Scientist: This site asks a binder to cover a tryptophan and a hydrophobic stretch of loop while also satisfying backbone groups and polar side chains nearby. It belongs to a thioredoxin family protein from a Cyclobacteriaceae bacterium.

The target sequence is: MEELNSENYTHAILAKEKPAVVMVKASWCSNCKAMMPVYEKVSEDLDDDANFFYLTVDDNEQLIRSLKIMGVPTTLFYRHGTLVNKKLGKLTAKSISKAIKPLISLSESEARNKEYRSLLSRLFGKK

The starting design, a 71-residue minibinder, is: MEREELKKLFRKLAKENPLMLFIYMAKRVGKKAPQKAYNYAEKKGLDLENEKDLEEFVDKSADIYEKFANN

Folding the sequences together gives this model.
């Protein structure tokens, strides 16, 4: 499982054949420590369904700010480079699998529309 | 840094984003310091949006930081 930083983040989330999943963690976080074995097991079991990565906050302050990560662990779910889902807190294997399944069938435009709809709704919601 | 200034900085960082405080601590005095502060807040069930709990967290975090920063 690959660790991400500002240099490889974009390439990782643009995975073309399957979703990308990113667990954001910290070395000092007890819930992250408890979740890591579960996340590793899921990454092995669902290797055919998604690419799995992790991002450690300790040396990635600017990236953490740009991603607006407010707590750890946080799990980010990408399809076609678009952030589709973001889950704060310790997750179970079942919860991770359930979040991945809808991503597999999303087209690029469906993923973009989902994210862009939220942004446009925020920008133009009171015309 | 004097304790009052340290607490003022810690309060500002924790209000913005607690991760920023933990990153600050790790960079200056090593990762064991934010580990202890995080564990304290979690074990006590502190709600950092509550002003009383935020102040308790800032006080404890300053204590931890100073212990690791002193020889």
């Amino acid at each position: 499982m690959e660790e991400l930083n500002s240099e490889n983040y974009t390439h990782a989330i643009l995975a073309k054949e399957k979703p990308a999943v990113v667990m954001v963690k910290a070395s000092w976080c007890s819930n992250c420590k408890a979740m890591m074995p579960v996340y590793e097991k899921v990454s092995e079991d669902l290797d055919d369904d998604a690419n799995f990565f992790y991002l450690t906050v300790d040396d990635n302050e600017q990236l953490i700010r740009s991603l607006k990560i407010m707590g750890v662990p946080t799990t980010l779910f990408y399809r076609h480079g678009t952030l589709v889902n973001k889950k704060l807190g310790k997750l179970t294997a079942k919860s991770i699998s359930k979040a991945i399944k809808p991503l597999i069938s999303l087209s690029e435009s469906e993923a973009r529309n989902k994210e862009y709809r939220s942004l446009l709704s925020r920008l133009f919601g009171k015309k | 840094m004097e304790r009052e200034e340290l607490k003022k900085l810690f309060r500002k960082l924790a209000k913005e984003n607690p991760l920023m405080l933990f990153i600050y601590m790790a960079k200056r005095v090593g990762k064991k310091a934010p580990q202890k502060a995080y564990n304290y807040a979690e074990k006590k069930g502190l709600d950092l949006e509550n002003e009383k709990d935020l102040e308790e967290f800032v006080d404890k975090s300053a204590d931890i930081y100073e212990k690791f920063a002193n020889n």

How do the two meet?

Colleague: All the structures and binding outcomes we discuss are computed, and none is measured. Binder L19, in helix 2, lies against target W28 and the loop from I69 to V72. Binder F22, P34, Q35 and Y38 also touch that tryptophan. Binder E16 and K27 form salt bridges with target R65 and E61, respectively.

Scientist: What happens with P18→V, I23→E and Y38→K together?

Colleague: That variant is expected to reduce affinity. In the starting binder, P18 grazes target M70, I23 rests on target V57 and E61, and Y38 covers target W28 and C29. The variant has no reliable pose. Putting a carboxylate near target E61 and removing an aromatic ring could both hurt, but their effects can't be separated.

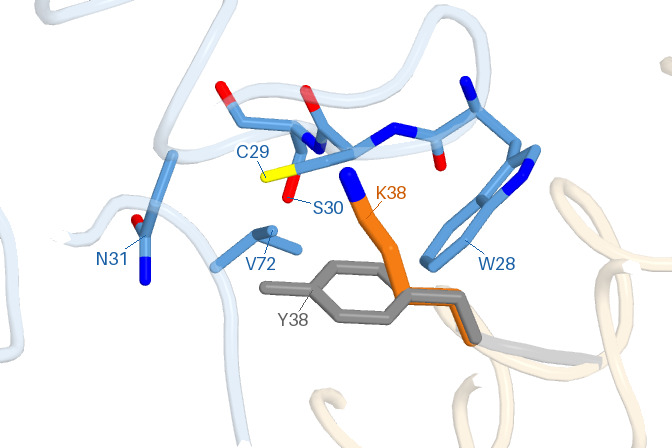
Y38→K is overlaid on the earlier pose near target W28 and C29, with the old side chain gray, the new one orange and target residues blue. Only one of the repeated predictions is pictured each time, with dashes for its possible hydrogen bonds; only those that persist from model to model count as bonds in the text.

Scientist: How about N17→K, F22→L and E42→D?

Colleague: These are also expected to reduce affinity. Binder N17 hydrogen-bonds to the backbone of target I69, binder F22 touches target W28, and binder E42 bonds to target S30 and N31. The new contacts are uncertain, though a longer lysine and a shorter aspartate might miss those polar partners.

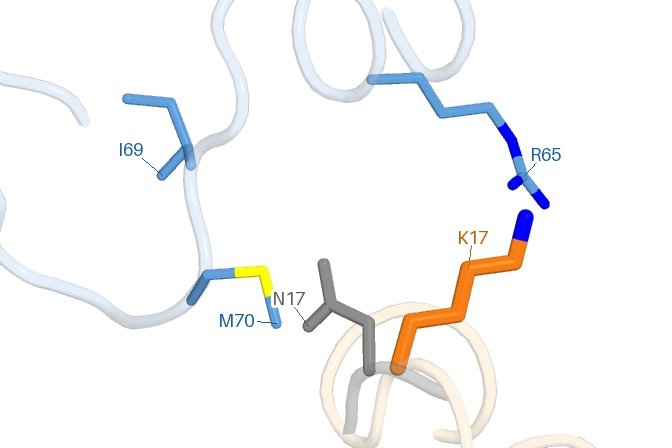
N17→K is laid onto the earlier pose beside target R65, I69 and M70.

Scientist: And L19→F alone?

Colleague: Predicted affinity falls. The binder's leucine fits among target W28, I69, M70, G71 and V72, whereas the phenylalanine variant can't be placed with confidence. Both residues are hydrophobic, so I infer that size and shape matter here.

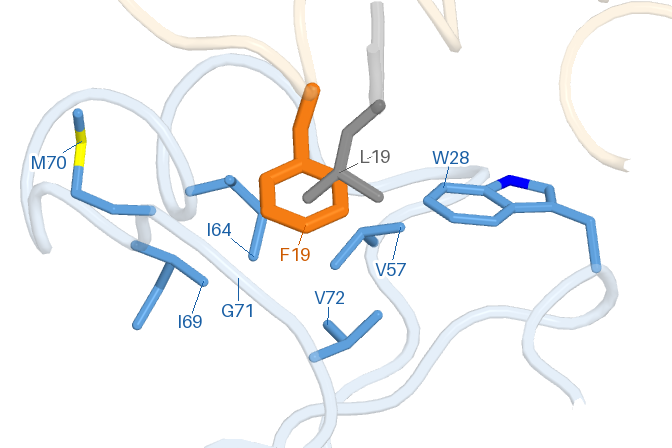
L19→F is shown with target W28, I69, M70, G71 and V72.

Scientist: What about L19→I with M20→D and Q35→E?

Colleague: The combination is expected to reduce affinity. Besides reshaping binder L19, it puts acids where binder M20 touches target R65 and binder Q35 touches target W28. No dependable pose emerges. Isoleucine's branching near the backbone or the cost of taking water from the new charges could be responsible.

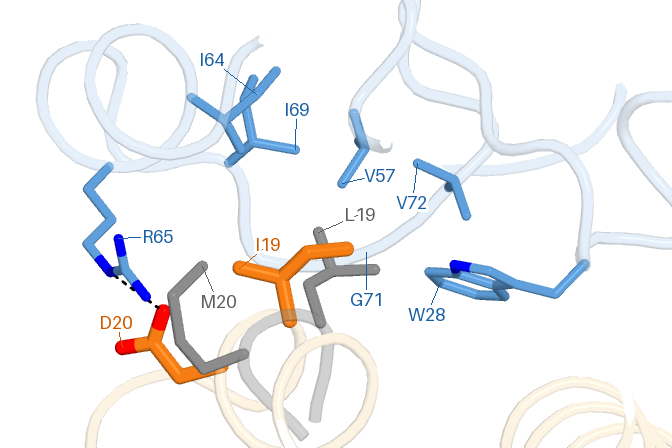
L19→I and M20→D appear near target W28, I64, R65 and I69.

Scientist: What does N17→I do by itself?

Colleague: It lowers expected affinity. This binder loop residue touches target M70 while bonding to the backbone of target I69. An isoleucine side chain cannot make that hydrogen bond, a plausible explanation, although the variant's placement is unresolved.

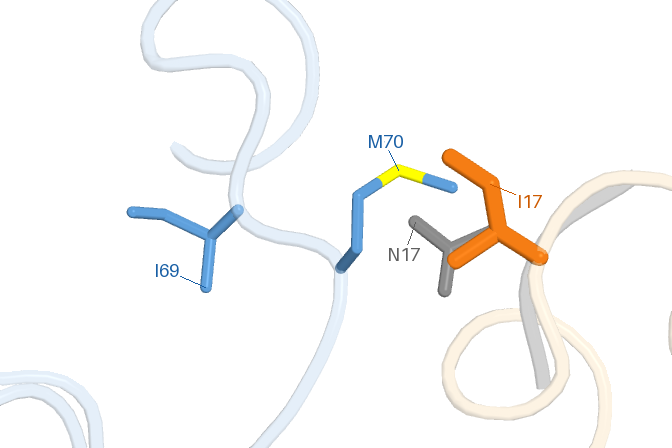
N17→I is superimposed on the earlier pose next to target I69 and M70.

Scientist: Suppose the edits are N17→L, L19→R and K31→F.

Colleague: Weaker binding is predicted, so the start remains the working design. The binder gives up its N17 amide and takes a charge at hydrophobic position 19, while its original K31 only brushes target S27 and W28. I suspect the first two edits, but there is no trustworthy pose to check.

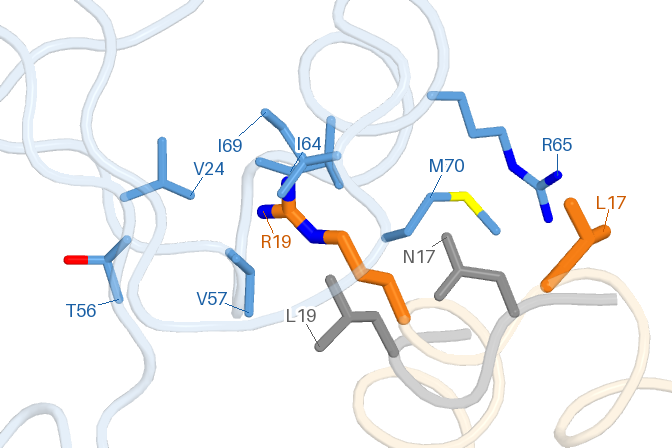
L19→R and N17→L are laid onto the earlier pose near target V57, I64, I69 and M70.

Scientist: What about F22→P?

Colleague: It is expected to enhance affinity, and this variant becomes the working design. Proline keeps the contact with target W28 from helix 2. Elsewhere, binder Y38 leaves target C29 to touch target V72 and hydrogen-bond to its backbone, and binder P18 takes over from N17 against target M70. Proline often disrupts helices, but here its compact ring may let the binder settle differently around the tryptophan.

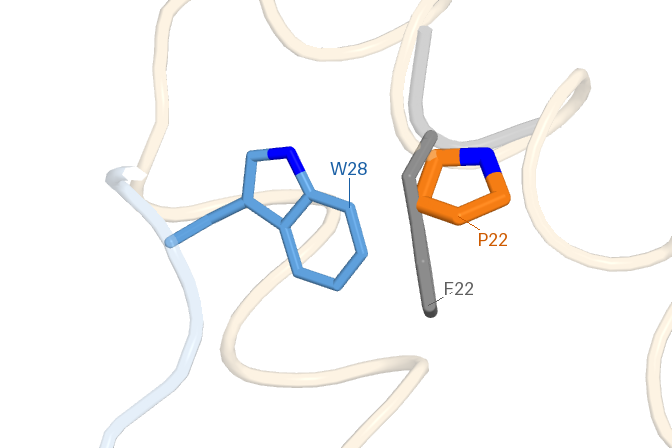
F22→P is shown beside target W28.

Scientist: And P22→T at that same position?

Colleague: That is expected to reduce affinity. The binder's proline rests on target W28, while threonine leaves the arrangement in doubt. Smallness alone seems insufficient, so proline's nonpolar ring or its backbone constraint may be what helps.

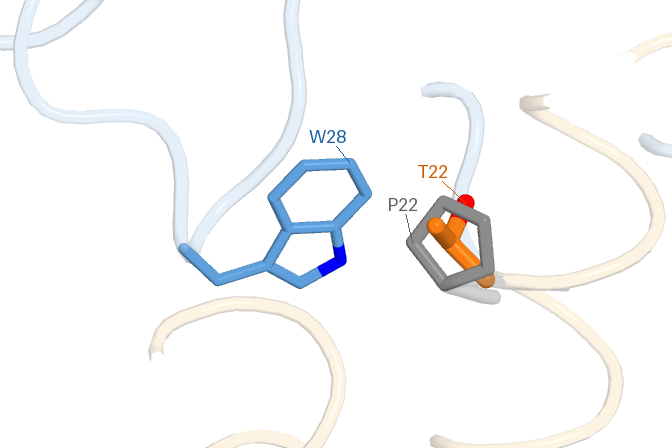
P22→T appears next to target W28.

Scientist: How does P34→R fare?

Colleague: A large loss of affinity is predicted. Binder P34, in helix 3, also lies against target W28. A long, charged arginine may not fit that space, though no clear pose supports the idea.

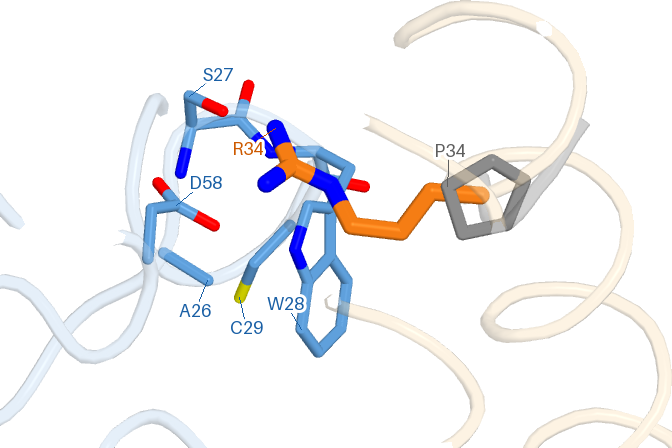
P34→R is overlaid on the earlier pose near target S27, W28 and D58.

Scientist: What follows from E16→R, L19→P and P34→Y?

Colleague: Together they are expected to reduce affinity sharply. The binder's salt-bridge partner for target R65 becomes a like charge, its leucine against the target's I69 to V72 loop becomes proline, and its proline against target W28 becomes bulky. With the new geometry unknown, any of these might contribute.

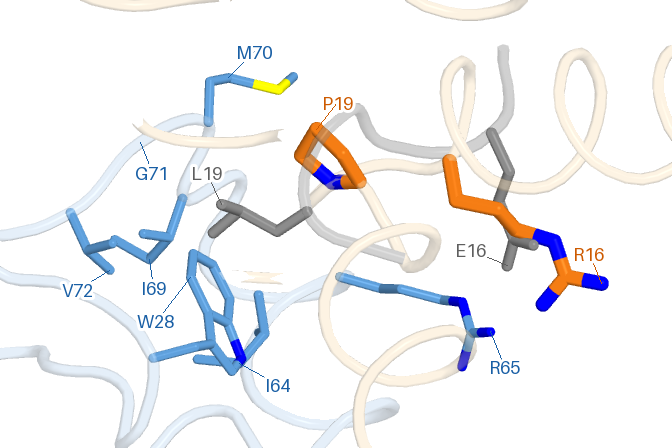
L19→P and E16→R are set onto the earlier pose beside target R65, I69, M70 and V72.

Scientist: And K27→L?

Colleague: Expected affinity drops steeply. Binder K27 in helix 2 pairs with target E61, and leucine has no charge to offer. The variant has no convincing placement, but this single edit suggests that the salt bridge matters.

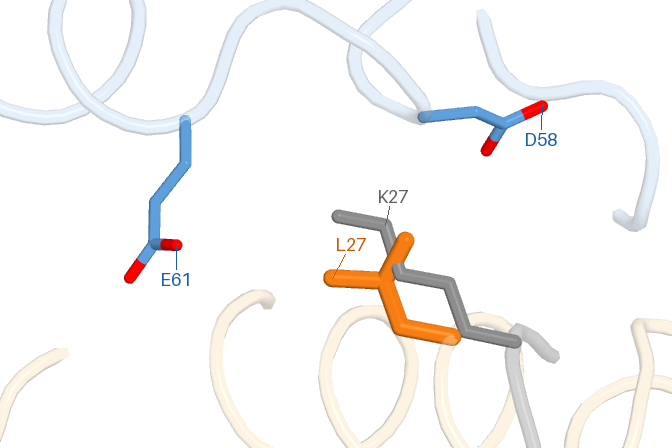
K27→L is shown with target D58 and E61.

Scientist: What about E16→Y, K31→R and E49→D?

Colleague: They are expected to reduce affinity greatly. In the working design, binder E16 pairs with target R65, binder K31 leans on target W28, and binder E49 skims target M70 and L120. Two edits preserve charge while changing shape or reach. Without a reliable new pose, I can't assign the loss to the missing salt bridge.

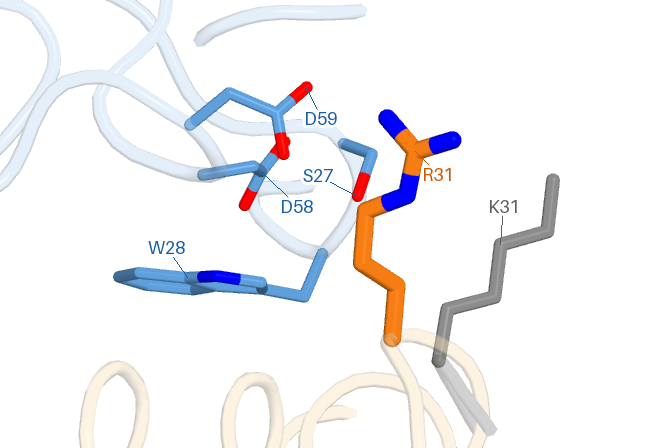
K31→R appears near target S27, W28, D58 and D59.

Scientist: How about E16→G, M20→L and F68→Y?

Colleague: This set is expected to enhance affinity greatly, and all three edits enter the working design. Binder G16 gives up the salt bridge to target R65. Binder L20 touches only target E61, where methionine also reaches I64 and R65. Position 68, in the binder's helix 4, has no steady target contact before or after. Meanwhile, binder Q35 gains a hydrogen bond to target S30, and binder L19 loses target V72. These contacts don't explain so large a gain. Glycine might ease the loop's turn, but no edit can take the credit alone.

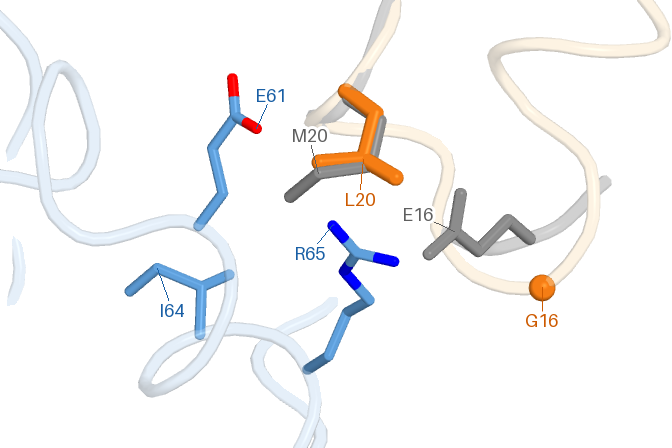
M20→L and E16→G are shown with target E61, I64 and R65.

Scientist: Then what about G16→E, P34→A and K43→E?

Colleague: Affinity is expected to stay about the same, and the edits aren't kept. Binder E16 regains its bridge to target R65, alanine preserves the contact with target W28, and binder position 43 stays off the interface. Binder L19 recovers target V72, while binder N39 loses a hydrogen bond to target S30. Either the effects offset each other or each is small.

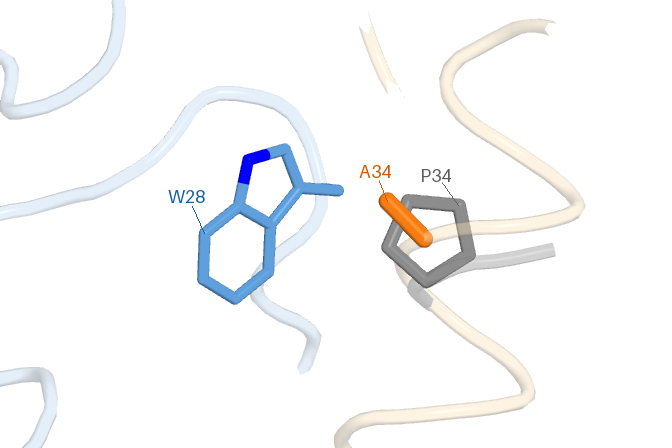
P34→A appears beside target W28.

Scientist: What do L19→T, Y38→F and L48→F give?

Colleague: Much weaker predicted binding. Binder L19 sits against target I64, I69, M70 and G71, and threonine is smaller and more polar. Binder Y38 loses the hydroxyl that presumably bonds to the backbone of target V72. Binder L48 hardly reaches target M70. The first two edits are plausible causes, though the variant's contacts are undetermined.

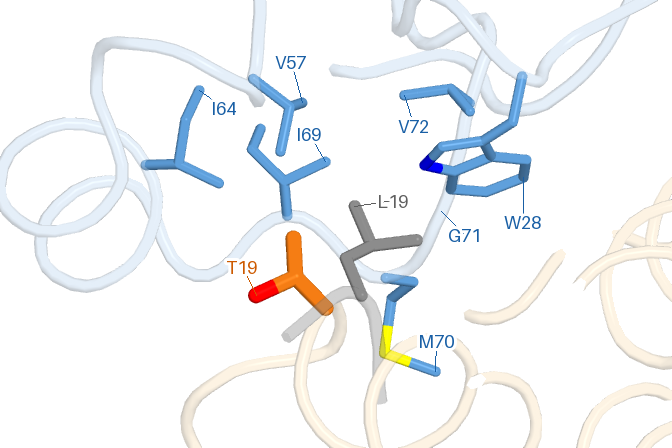
L19→T is shown among target I64, I69, M70 and G71.

Scientist: And K32→R alone?

Colleague: It is expected to reduce affinity by a wide margin. Neither residue at this helix 3 position touches the target steadily. Binder Q35 loses its bond to target S30, while binder L19 gains target W28 and V72. That suggests an indirect shift, but the contacts don't account for the size of the loss.

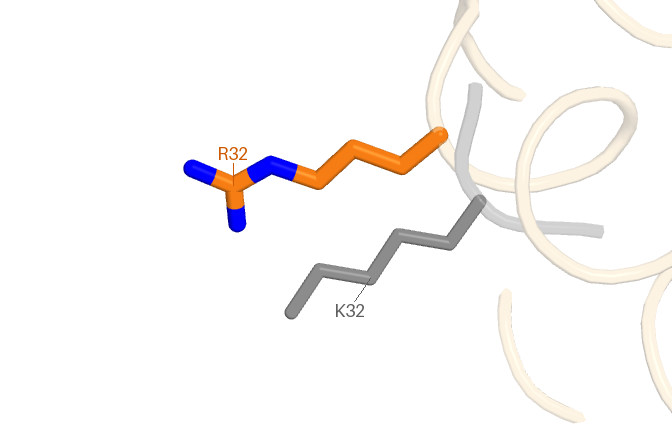
K32→R is shown with no target residue close enough to draw.

Scientist: What about N17→T, L19→F and E42→I?

Colleague: Predicted affinity falls a long way, and no pose is dependable. The edits alter the binder's hydrogen-bonding partners for target I69 and N31, along with its leucine against the target loop. The result agrees with L19→F alone in the starting design, but the other edits may contribute.

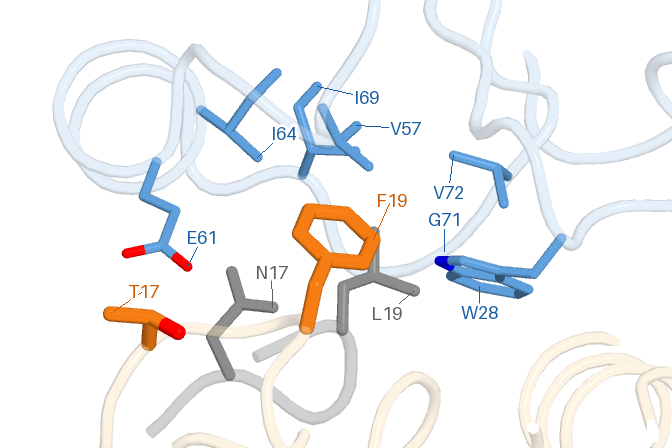
L19→F and N17→T appear near target W28, I64, I69 and G71.

Scientist: How does E42→M compare?

Colleague: It is expected to reduce affinity. Binder E42 hydrogen-bonds to target N31, whereas methionine finds no steady partner. Binder N17 gains contact with target M70 and binder L19 with target V72, apparently too little to replace the polar interaction.

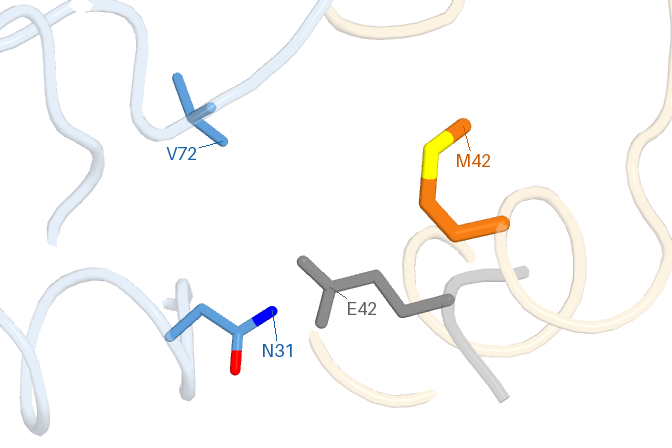
E42→M is shown with target N31 and V72.

Scientist: And N39→S?

Colleague: A large reduction in affinity is expected. Binder N39 reaches from helix 3 to hydrogen-bond with target S30. Serine is polar too, but may be too short, an inference since the variant's pose is uncertain.

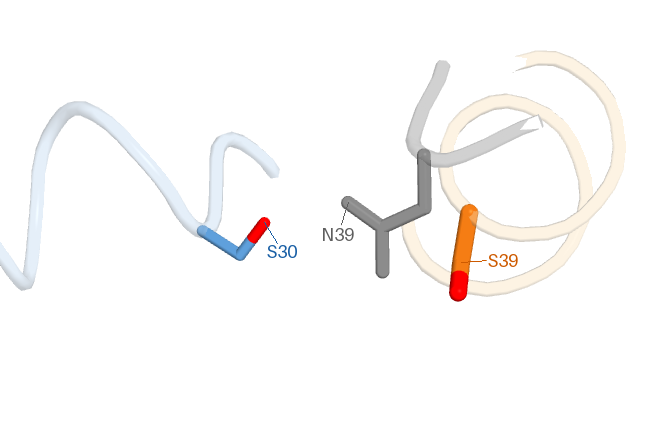
N39→S appears beside target S30.

Scientist: Which design comes out best overall?

Colleague: The working design carrying E16→G, M20→L, F22→P and F68→Y, which is predicted to bind far more strongly than the start and has a confidently modelled interface.

Its sequence is: MEREELKKLFRKLAKGNPLLLPIYMAKRVGKKAPQKAYNYAEKKGLDLENEKDLEEFVDKSADIYEKYANN

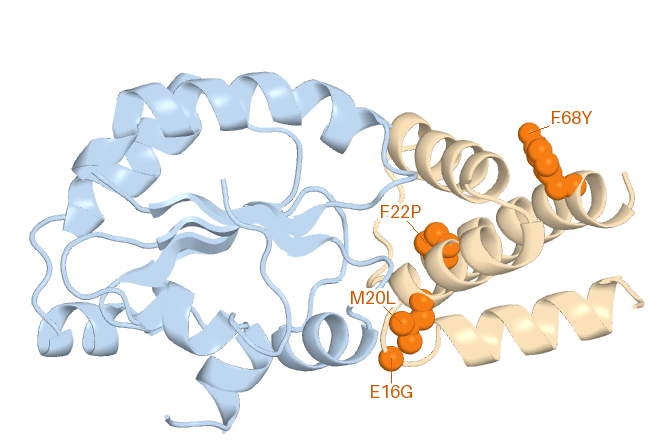
The whole final complex shows the target in pale blue and the binder in pale orange, with side chains that differ from the start as orange spheres.

Scientist: So what does this target want from a binder?

Colleague: The predictions favor surrounding target W28 with the binder's compact P22 and P34, together with Q35 and Y38. Alanine at binder position 34 appears tolerable, though only a combined variant supports that. They favor leucine at binder position 19 against target I64 and the I69 to G71 stretch, with binder P18 and I23 extending the nonpolar contact.

Around that core, they favor polar groups with suitable reach: binder N17 and Y38 for the backbones of target I69 and V72, binder Q35 and N39 for target S30, binder E42 for target N31, and positively charged binder K27 for target E61. The salt bridge to target R65 appears dispensable.

They disfavor an aromatic ring at binder position 19, threonine at 22, arginine at 34, a shorter side chain at 39, and hydrophobic replacements at 17, 27 or 42. Even a conservative edit away from the interface, such as K32→R, can carry a large predicted cost.